The target is the CipC-like antibiotic response protein from Sordariomycetes.

Target sequence: MFGFGEAKDARDEVYDGQPHESKLSHELLGSAAAFEGMRLWEQNQRKEGKAVDHGLAKEMLAAAAAFEVDKLVETKGLDFVDREKAKHHAKKQAEELYDQQYGGKSEFHPDHDSPQEFSSY

Starting minibinder sequence: SDEERRAEIRALRAKLASLSRSQAEIERVYRRLERDGGPEGNRNNFEMFEERLRTTLQKMRAARARLRRLQ

Predicted complex (target, then binder):
């Protein structure tokens, strides 16, 4: 099952590593973007200090994940990667990660624990 | 070469379509934030999505300018 550990590894490889072009699939890029998009989104929500309903949280995460894909493509010169497939993958994975962490709650709240994998950034 | 130019045109059109969808998604979040309390109490969220929208529009403008020069 895909989870925070796998997403963290993807994020570290893509953002901090120099992976070979043959390893840069839309799935890898999407997974990295999903993790980073969710991490940055969550950091910002904790600064806001407000609860967020799941519907709005997922809309924000989808936009955040897609934006991270665009950023990676532009900054790393990855125009050979299918941007739409990467965005689709990123949005779905960000939603899945969100549900793994917060799906059992009635809403996102800044006082809820962060994923353990976010603590190393 | 003429084939390289056509390939670039196709890539730019695909990029613009992708950025246009991202623009719509960011604008939808922005409108939700306006309805749900506006910028007061959501300042960091408004700033973040405003910046993302501005960045996306700038990239679209650059891509359209490049496309016009190739056509």
């Amino acid at each position: 099952m895909f989870g925070f550990g796998e997403a963290k590894d993807a994020r570290d490889e893509v953002y901090d590593g120099q992976p070979h072009e043959s390893k840069l699939s839309h799935e890898l890029l999407g997974s990295a973007a999903a993790f980073e998009g969710m991490r940055l989104w969550e950091q910002n929500q904790r600064k806001e200090g407000k609860a967020v309903d799941h519907g709005l949280a997922k809309e924000m995460l989808a936009a955040a994940a897609a934006f991270e894909v665009d950023k990676l493509v532009e900054t790393k010169g990855l125009d050979f990667v299918d941007r739409e497939k990467a965005k689709h993958h990123a949005k779905k994975q960000a939603e899945e990660l969100y549900d793994q962490q917060y799906g059992g709650k009635s809403e996102f709240h800044p006082d809820h624990d962060s994923p353990q994998e976010f603590s190393s950034y | 070469s003429d084939e390289e130019r056509r390939a670039e045109i196709r890539a730019l059109r695909a990029k613009l379509a992708s950025l246009s969808r991202s623009q719509a998604e960011i604008e939808r979040v922005y409108r939700r934030l306006e309805r749900d309390g506006g910028p007061e109490g959501n300042r960091n969220n408004f700033e973040m999505f405003e910046e993302r929208l501005r960045t996306t529009l700038q990239k679209m403008r650059a891509a359209r300018a490049r496309l016009r020069r190739l056509q």

All structures are computer models, and all effects on binding are predicted from their interfaces rather than measured.

Round 1 applies R28A/V29S/N44S to the starting binder, and predicted affinity decreases sharply. Binder Val29 rests against target Glu59 and Met60, which serine only grazes, and Ala28 loses a marginal contact with Glu59. Binder Ser44 keeps a backbone hydrogen bond to target Glu48 and adds a bond to target Asn44, but no longer packs against Glu48. Reduced packing is a plausible cause, and the starting design remains the current lead.

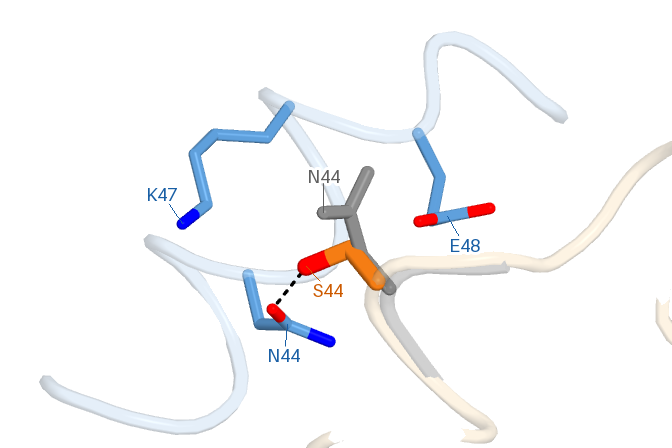
Binder edit N44S beside target Asn44, Lys47 and Glu48, with the old side chain gray, the new one orange and target residues blue. Each close-up shows one of several predicted models, with close polar atoms joined by dashes; the text goes by what most predictions agree on, which may be fewer bonds.

In round 2, S18T/R21F/E25D/L33D is predicted to weaken binding greatly. The current lead's first helix carries a polar network: Ser18 hydrogen-bonds to target Glu84 and Lys87, while Arg21 and Glu25 form salt bridges with target Glu84 and Lys91, respectively. The edits alter all three and put a charge near target Leu56. The variant cannot be placed reliably, so its new contacts are unknown.

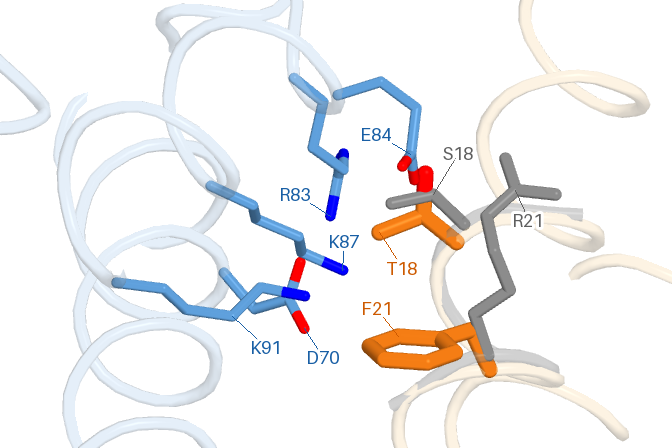
S18T/R21F laid onto the earlier pose, near target Arg83, Glu84 and Lys87.

Round 3 tests R28P/V29A, which is inferior by the score. Binder Ala29 only brushes the target Glu59 and Met60 surface that valine covers, and binder Lys15 loses its salt bridge to target Glu74. Pro28 makes no lasting contact and, lacking an amide hydrogen, may also disturb the first helix.

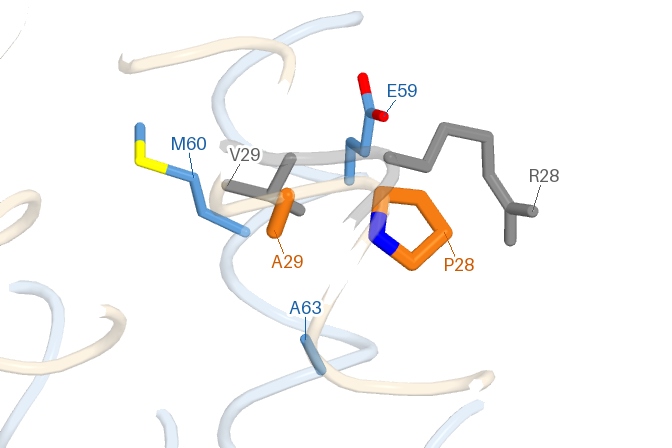
R28P/V29A with target Glu59, Met60 and Ala63.

The round 4 variant, R21P/E25P/V29M/R32V, is expected to be a much weaker binder. It removes the side chains that form salt bridges with target Glu84, Lys91, Asp53 and Glu59, and inserts two prolines into the first helix. Lost charge pairing and helix distortion are both plausible, but no dependable model of the complex emerges to separate them.

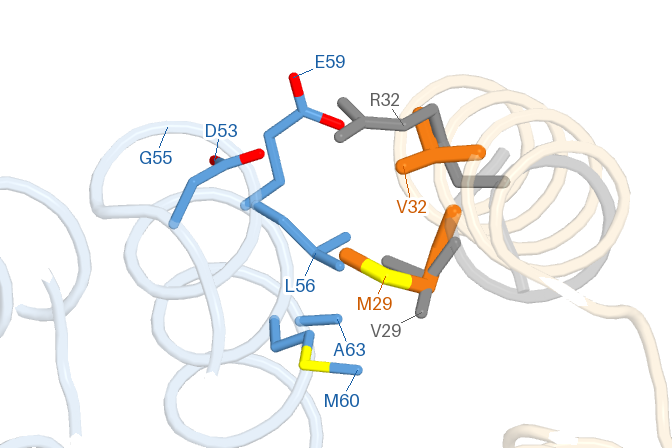
V29M/R32V near target Asp53, Leu56, Glu59 and Met60.

With K15R/L19R/R21F in round 5, predicted affinity decreases steeply. Phenylalanine cannot reproduce binder Arg21's salt bridge to target Glu84. Binder Leu19 lies close to target Arg83 and Lys87, so an arginine there could be repelled despite the nearby Asp70. This is inferred from the current lead, because the variant's placement is uncertain.

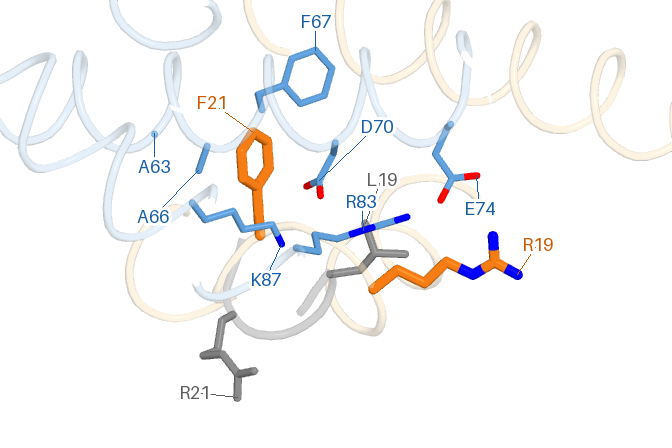
L19R/R21F with target Asp70, Glu74, Arg83 and Lys87.

Round 6 introduces S18D/R21M/E25S/N42L and is predicted to diminish binding greatly. The binder gives up its salt bridges to target Glu84 and Lys91, and Asp18 would put a negative charge where serine hydrogen-bonds to Glu84. Binder Asn42, in the loop, has little contact to lose. The resulting pose is too uncertain to confirm any explanation.

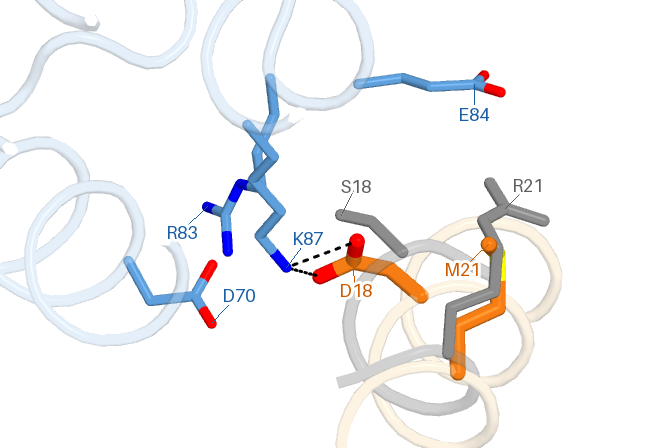
S18D/R21M near target Asp70, Arg83, Glu84 and Lys87.

In round 7, V29K/N45T/K59H is far inferior by the score. In the current lead, Asn45 on the second helix hydrogen-bonds to target Asn44, Gln45 and Glu48, Val29 covers target Met60, and Lys59 lies against target Glu74. The variant adopts a different pose in which none of the three new residues holds a contact. Any of the edits could drive this shift.

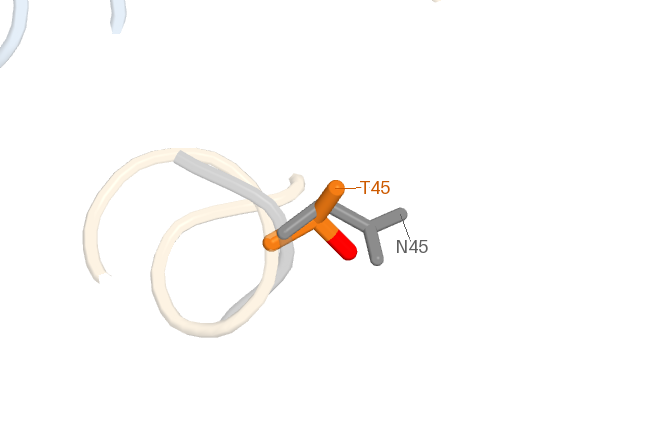
N45T, with the old binder laid onto the new pose.

Round 8 makes the edits S22T/N44H, and predicted affinity increases. Binder Thr22 preserves serine's hydrogen bond to target Lys87 and, with an extra methyl group, also packs against Ala66. Binder His44 retains the contacts with target Glu48 while adding packing against Lys47 and a backbone hydrogen bond to target Asn44. Both edits extend contact without sacrificing their polar bonds, which may explain the gain, although neither is tested alone. This variant becomes the current lead.

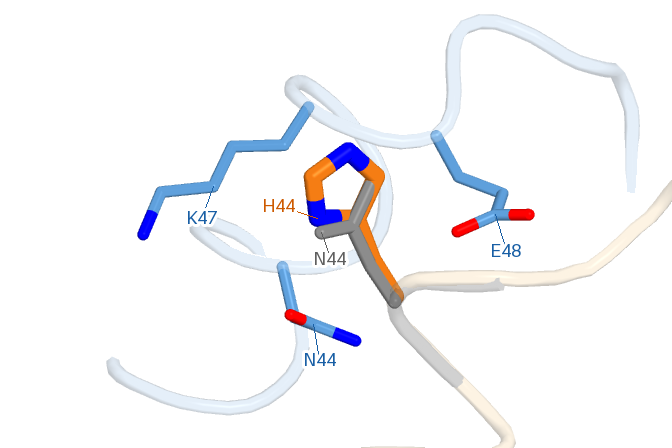
Binder edit N44H beside target Asn44, Lys47 and Glu48.

V29M/N45S/F49L, in round 9, is predicted to weaken binding. Binder Ser45 keeps its hydrogen-bond partners but stops packing against target Glu48 and Met60, and Leu49 meets target Phe67 instead of Met60. Binder Met29 still reaches Met60, yet two of that residue's neighbors have withdrawn. This thinner coverage, along with loss of the salt bridge from binder Lys15 to target Glu74, may outweigh new packing elsewhere.

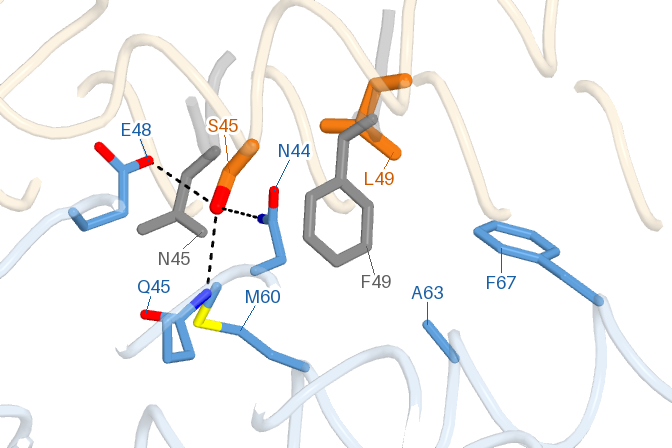
N45S/F49L with target Asn44, Gln45, Glu48, Met60 and Phe67.

Round 10 tests E25L/G41E/R43P, which is predicted to boost binding. Binder Leu25 forgoes the salt bridge to target Lys91 but stays against Ala63, a nonpolar partner that plausibly suits leucine. In the binder's loop, Glu41 keeps a backbone hydrogen bond to target Lys50 and adds a salt bridge with it. Pro43 loses a backbone bond to target Glu48, though proline is often well accommodated at the start of a helix. All three edits pass together into the current lead.

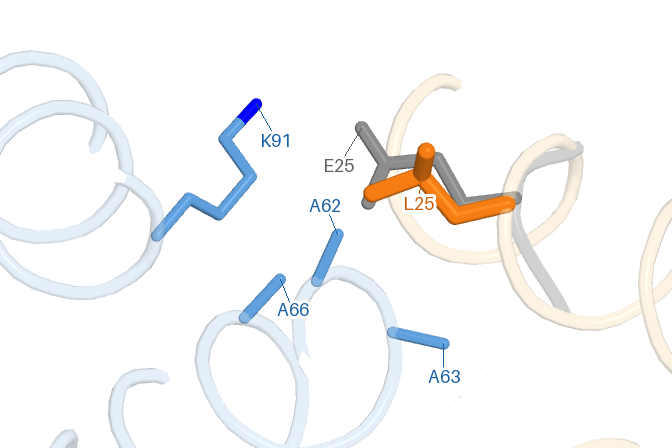
E25L with target Ala62, Ala63, Ala66 and Lys91.

In round 11, R32K/R52Q/T55I leaves predicted affinity essentially unchanged. Binder Lys32 retains arginine's salt bridge to target Glu59 and its contact with Leu56, but not the bridge to Asp53. Binder Gln52 and Ile55 lie against target Phe67, as their predecessors do. The largely conserved packing may explain the tie, and the edits are not retained.

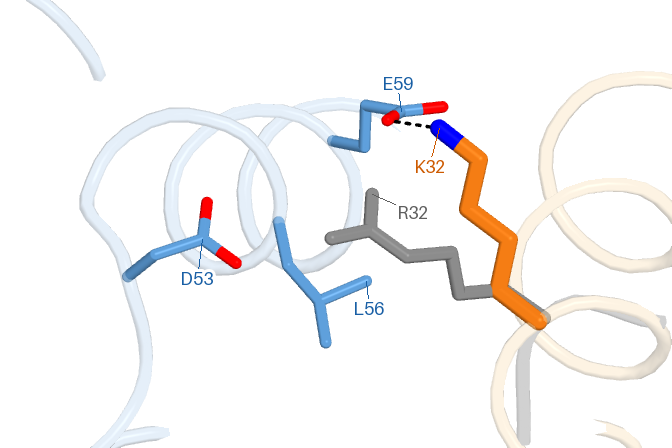
R32K beside target Asp53, Leu56 and Glu59.

The round 12 variant, L19Y/N42H/M48Y/F49I, is comparable to the current lead by the score. Binder Tyr19 adds packing and a hydrogen bond with target Glu74, Tyr48 reaches target Trp41, and His42 stays peripheral. However, Ile49 loses phenylalanine's contact with target Met60, and packing around target Arg83 and Glu84 recedes. Gains and losses appear to cancel, and the current lead stands.

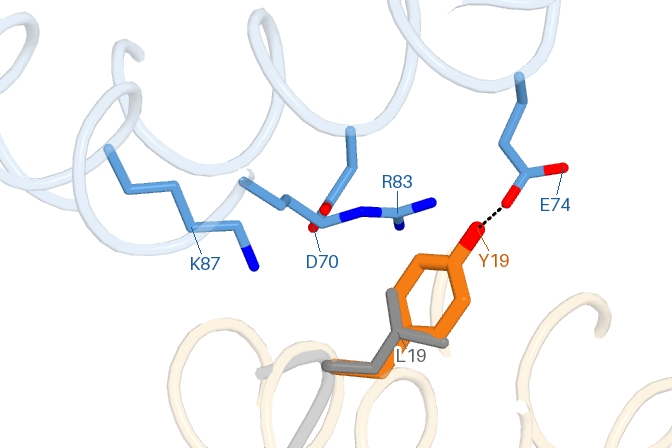
L19Y among target Asp70, Glu74, Arg83 and Lys87.

Round 13 applies L19I/R21V/E41K/F49Y, and predicted affinity decreases substantially. Binder Val21 loses the salt bridge to target Glu84, Lys41 loses the one to target Lys50, and Ile19 only skims target Asp70, which leucine contacts closely. Binder Tyr49 stays against target Met60 and adds a hydrogen bond to its backbone. That bond apparently cannot offset two lost charge pairs and looser packing.

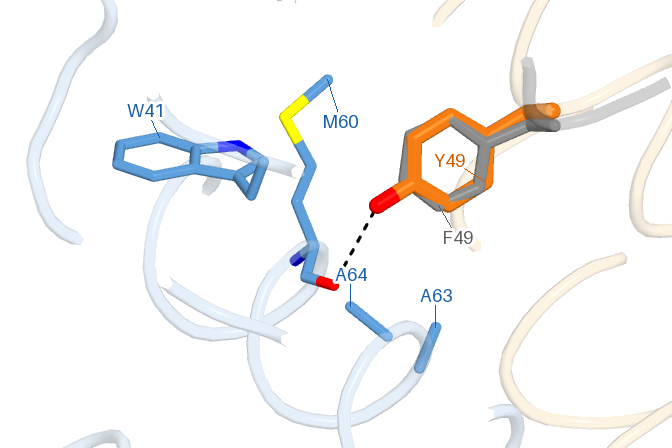
F49Y with target Trp41, Met60, Ala63 and Ala64.

With L19Y/N45D/R52Y in round 14, binding is predicted to stay about the same. Binder Asp45 preserves asparagine's hydrogen bonds but brings a negative charge close to target Glu48. Tyr19 hydrogen-bonds to target Glu74 and Arg83, and Tyr52 contacts target Ala64 as well as Phe67. The repulsion and a lost bond from binder Thr22 to target Asp70 may balance these additions. The edits are set aside.

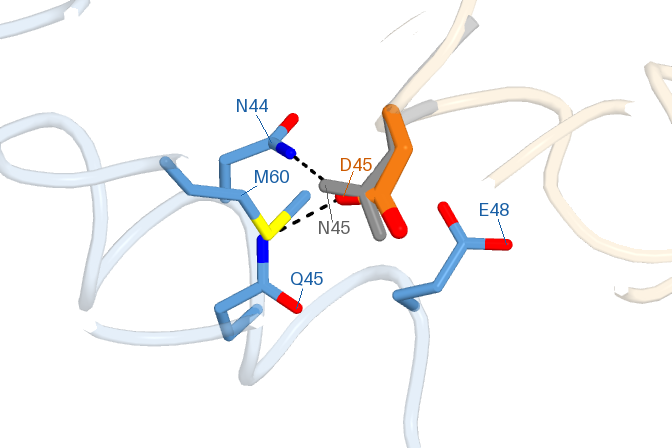
N45D beside target Asn44, Gln45, Glu48 and Met60.

Round 15 introduces R32L/N42I/N45G/F49Y, giving what is expected to be a similarly strong binder. Leu32 keeps contact with target Leu56 but loses both of arginine's salt bridges, and Gly45 retains only a backbone bond to target Glu48. In exchange, binder Ile42 packs against Glu48 and Tyr49 bonds to the backbone of target Met60. Binder Arg32 and Asn45 thus seem replaceable in this combination, but the current lead is kept.

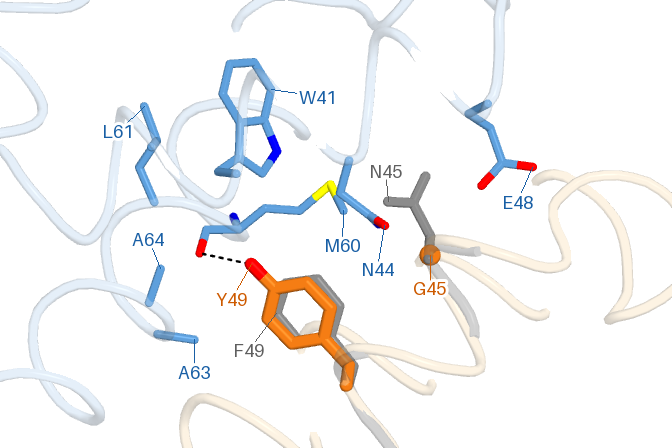
N45G/F49Y near target Trp41, Asn44, Glu48 and Met60.

In round 16, L19F/R21E/R32I has little effect on predicted affinity. Reversing the charge at binder position 21 moves its salt bridge from target Glu84 to Lys91, suggesting that this mixed-charge patch can accept either sign. Binder Phe19 spans target Asp70 and Glu74, while Ile32 loses two salt bridges but stays against target Leu56. None of these edits is carried forward.

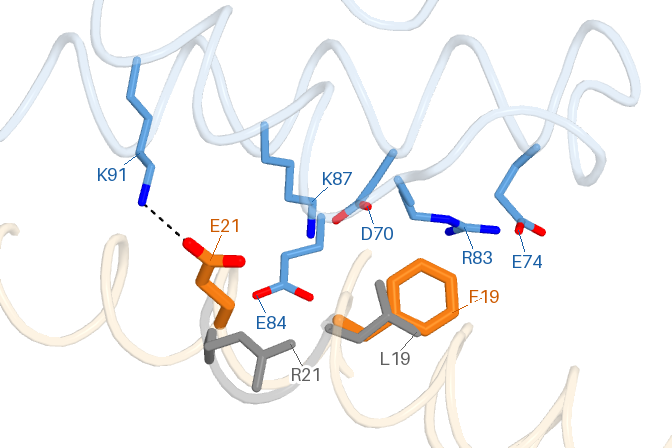
L19F/R21E with target Asp70, Glu74, Glu84 and Lys91.

Round 17 tests D2E/Y30I/M48L/K59T, which is predicted to strengthen binding. Binder Leu48 and Thr59 lie against target Asn44 and Glu74, respectively, just as the old residues do, and positions 2 and 30 make no stable target contact before or after. Elsewhere, binder Thr22 gains contact with target Phe67, and target Lys50 exchanges its salt bridge with binder Glu41 for a hydrogen bond with Asn42. These contacts do not clearly explain the gain. The variant becomes the current lead.

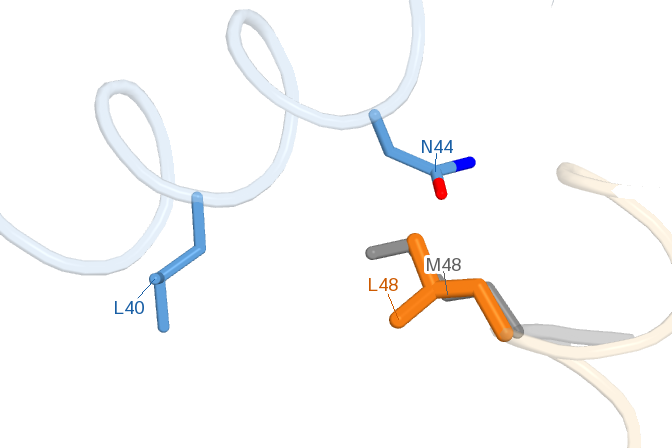
M48L beside target Leu40 and Asn44.

The best design overall is the round 17 variant, which carries D2E/S22T/E25L/Y30I/G41E/R43P/N44H/M48L/K59T from rounds 8, 10 and 17. Its interface is modelled with confidence, and it is expected to be a much stronger binder than the starting design.

Final sequence: SEEERRAEIRALRAKLASLSRTQALIERVIRRLERDGGPEENPHNFELFEERLRTTLQTMRAARARLRRLQ

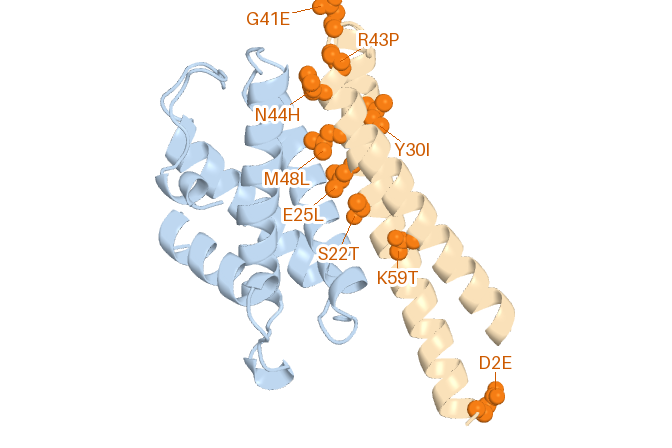
The final complex, with the target pale blue, the binder pale orange and side chains that differ from the start as orange spheres.

The predictions favor a binder whose two helices cover the target's nonpolar stretch from Met60 to Phe67. Binder Val29 and an aromatic residue at 49 cover Met60, Leu25 meets Ala63, and positions 52 and 55 contact Phe67 with some freedom of side chain. Binder Thr22 suits the edge of this patch, touching target Ala66 and Phe67 while hydrogen-bonding to Asp70 and Lys87.

On either side, the predictions favor mostly polar partners. At one end, binder Lys15 pairs with target Glu74, Ser18 bonds to target Glu84 and Lys87, and a charged residue at 21 pairs with target Glu84 or Lys91. Leucine or an aromatic residue fits binder position 19, against target Asp70. At the other end, binder Glu41, Asn42, His44 and Asn45 engage the target from Asn44 to Lys50, often through backbone hydrogen bonds. Binder position 32 tolerates basic or aliphatic side chains that reach target Leu56.

The predictions disfavor prolines within the first helix, small or charged replacements for Val29, uncharged residues at 21, and the loss of several polar contacts around target Glu84 at once. Because every round combines edits, these preferences are inferences from groups of changes rather than isolated effects.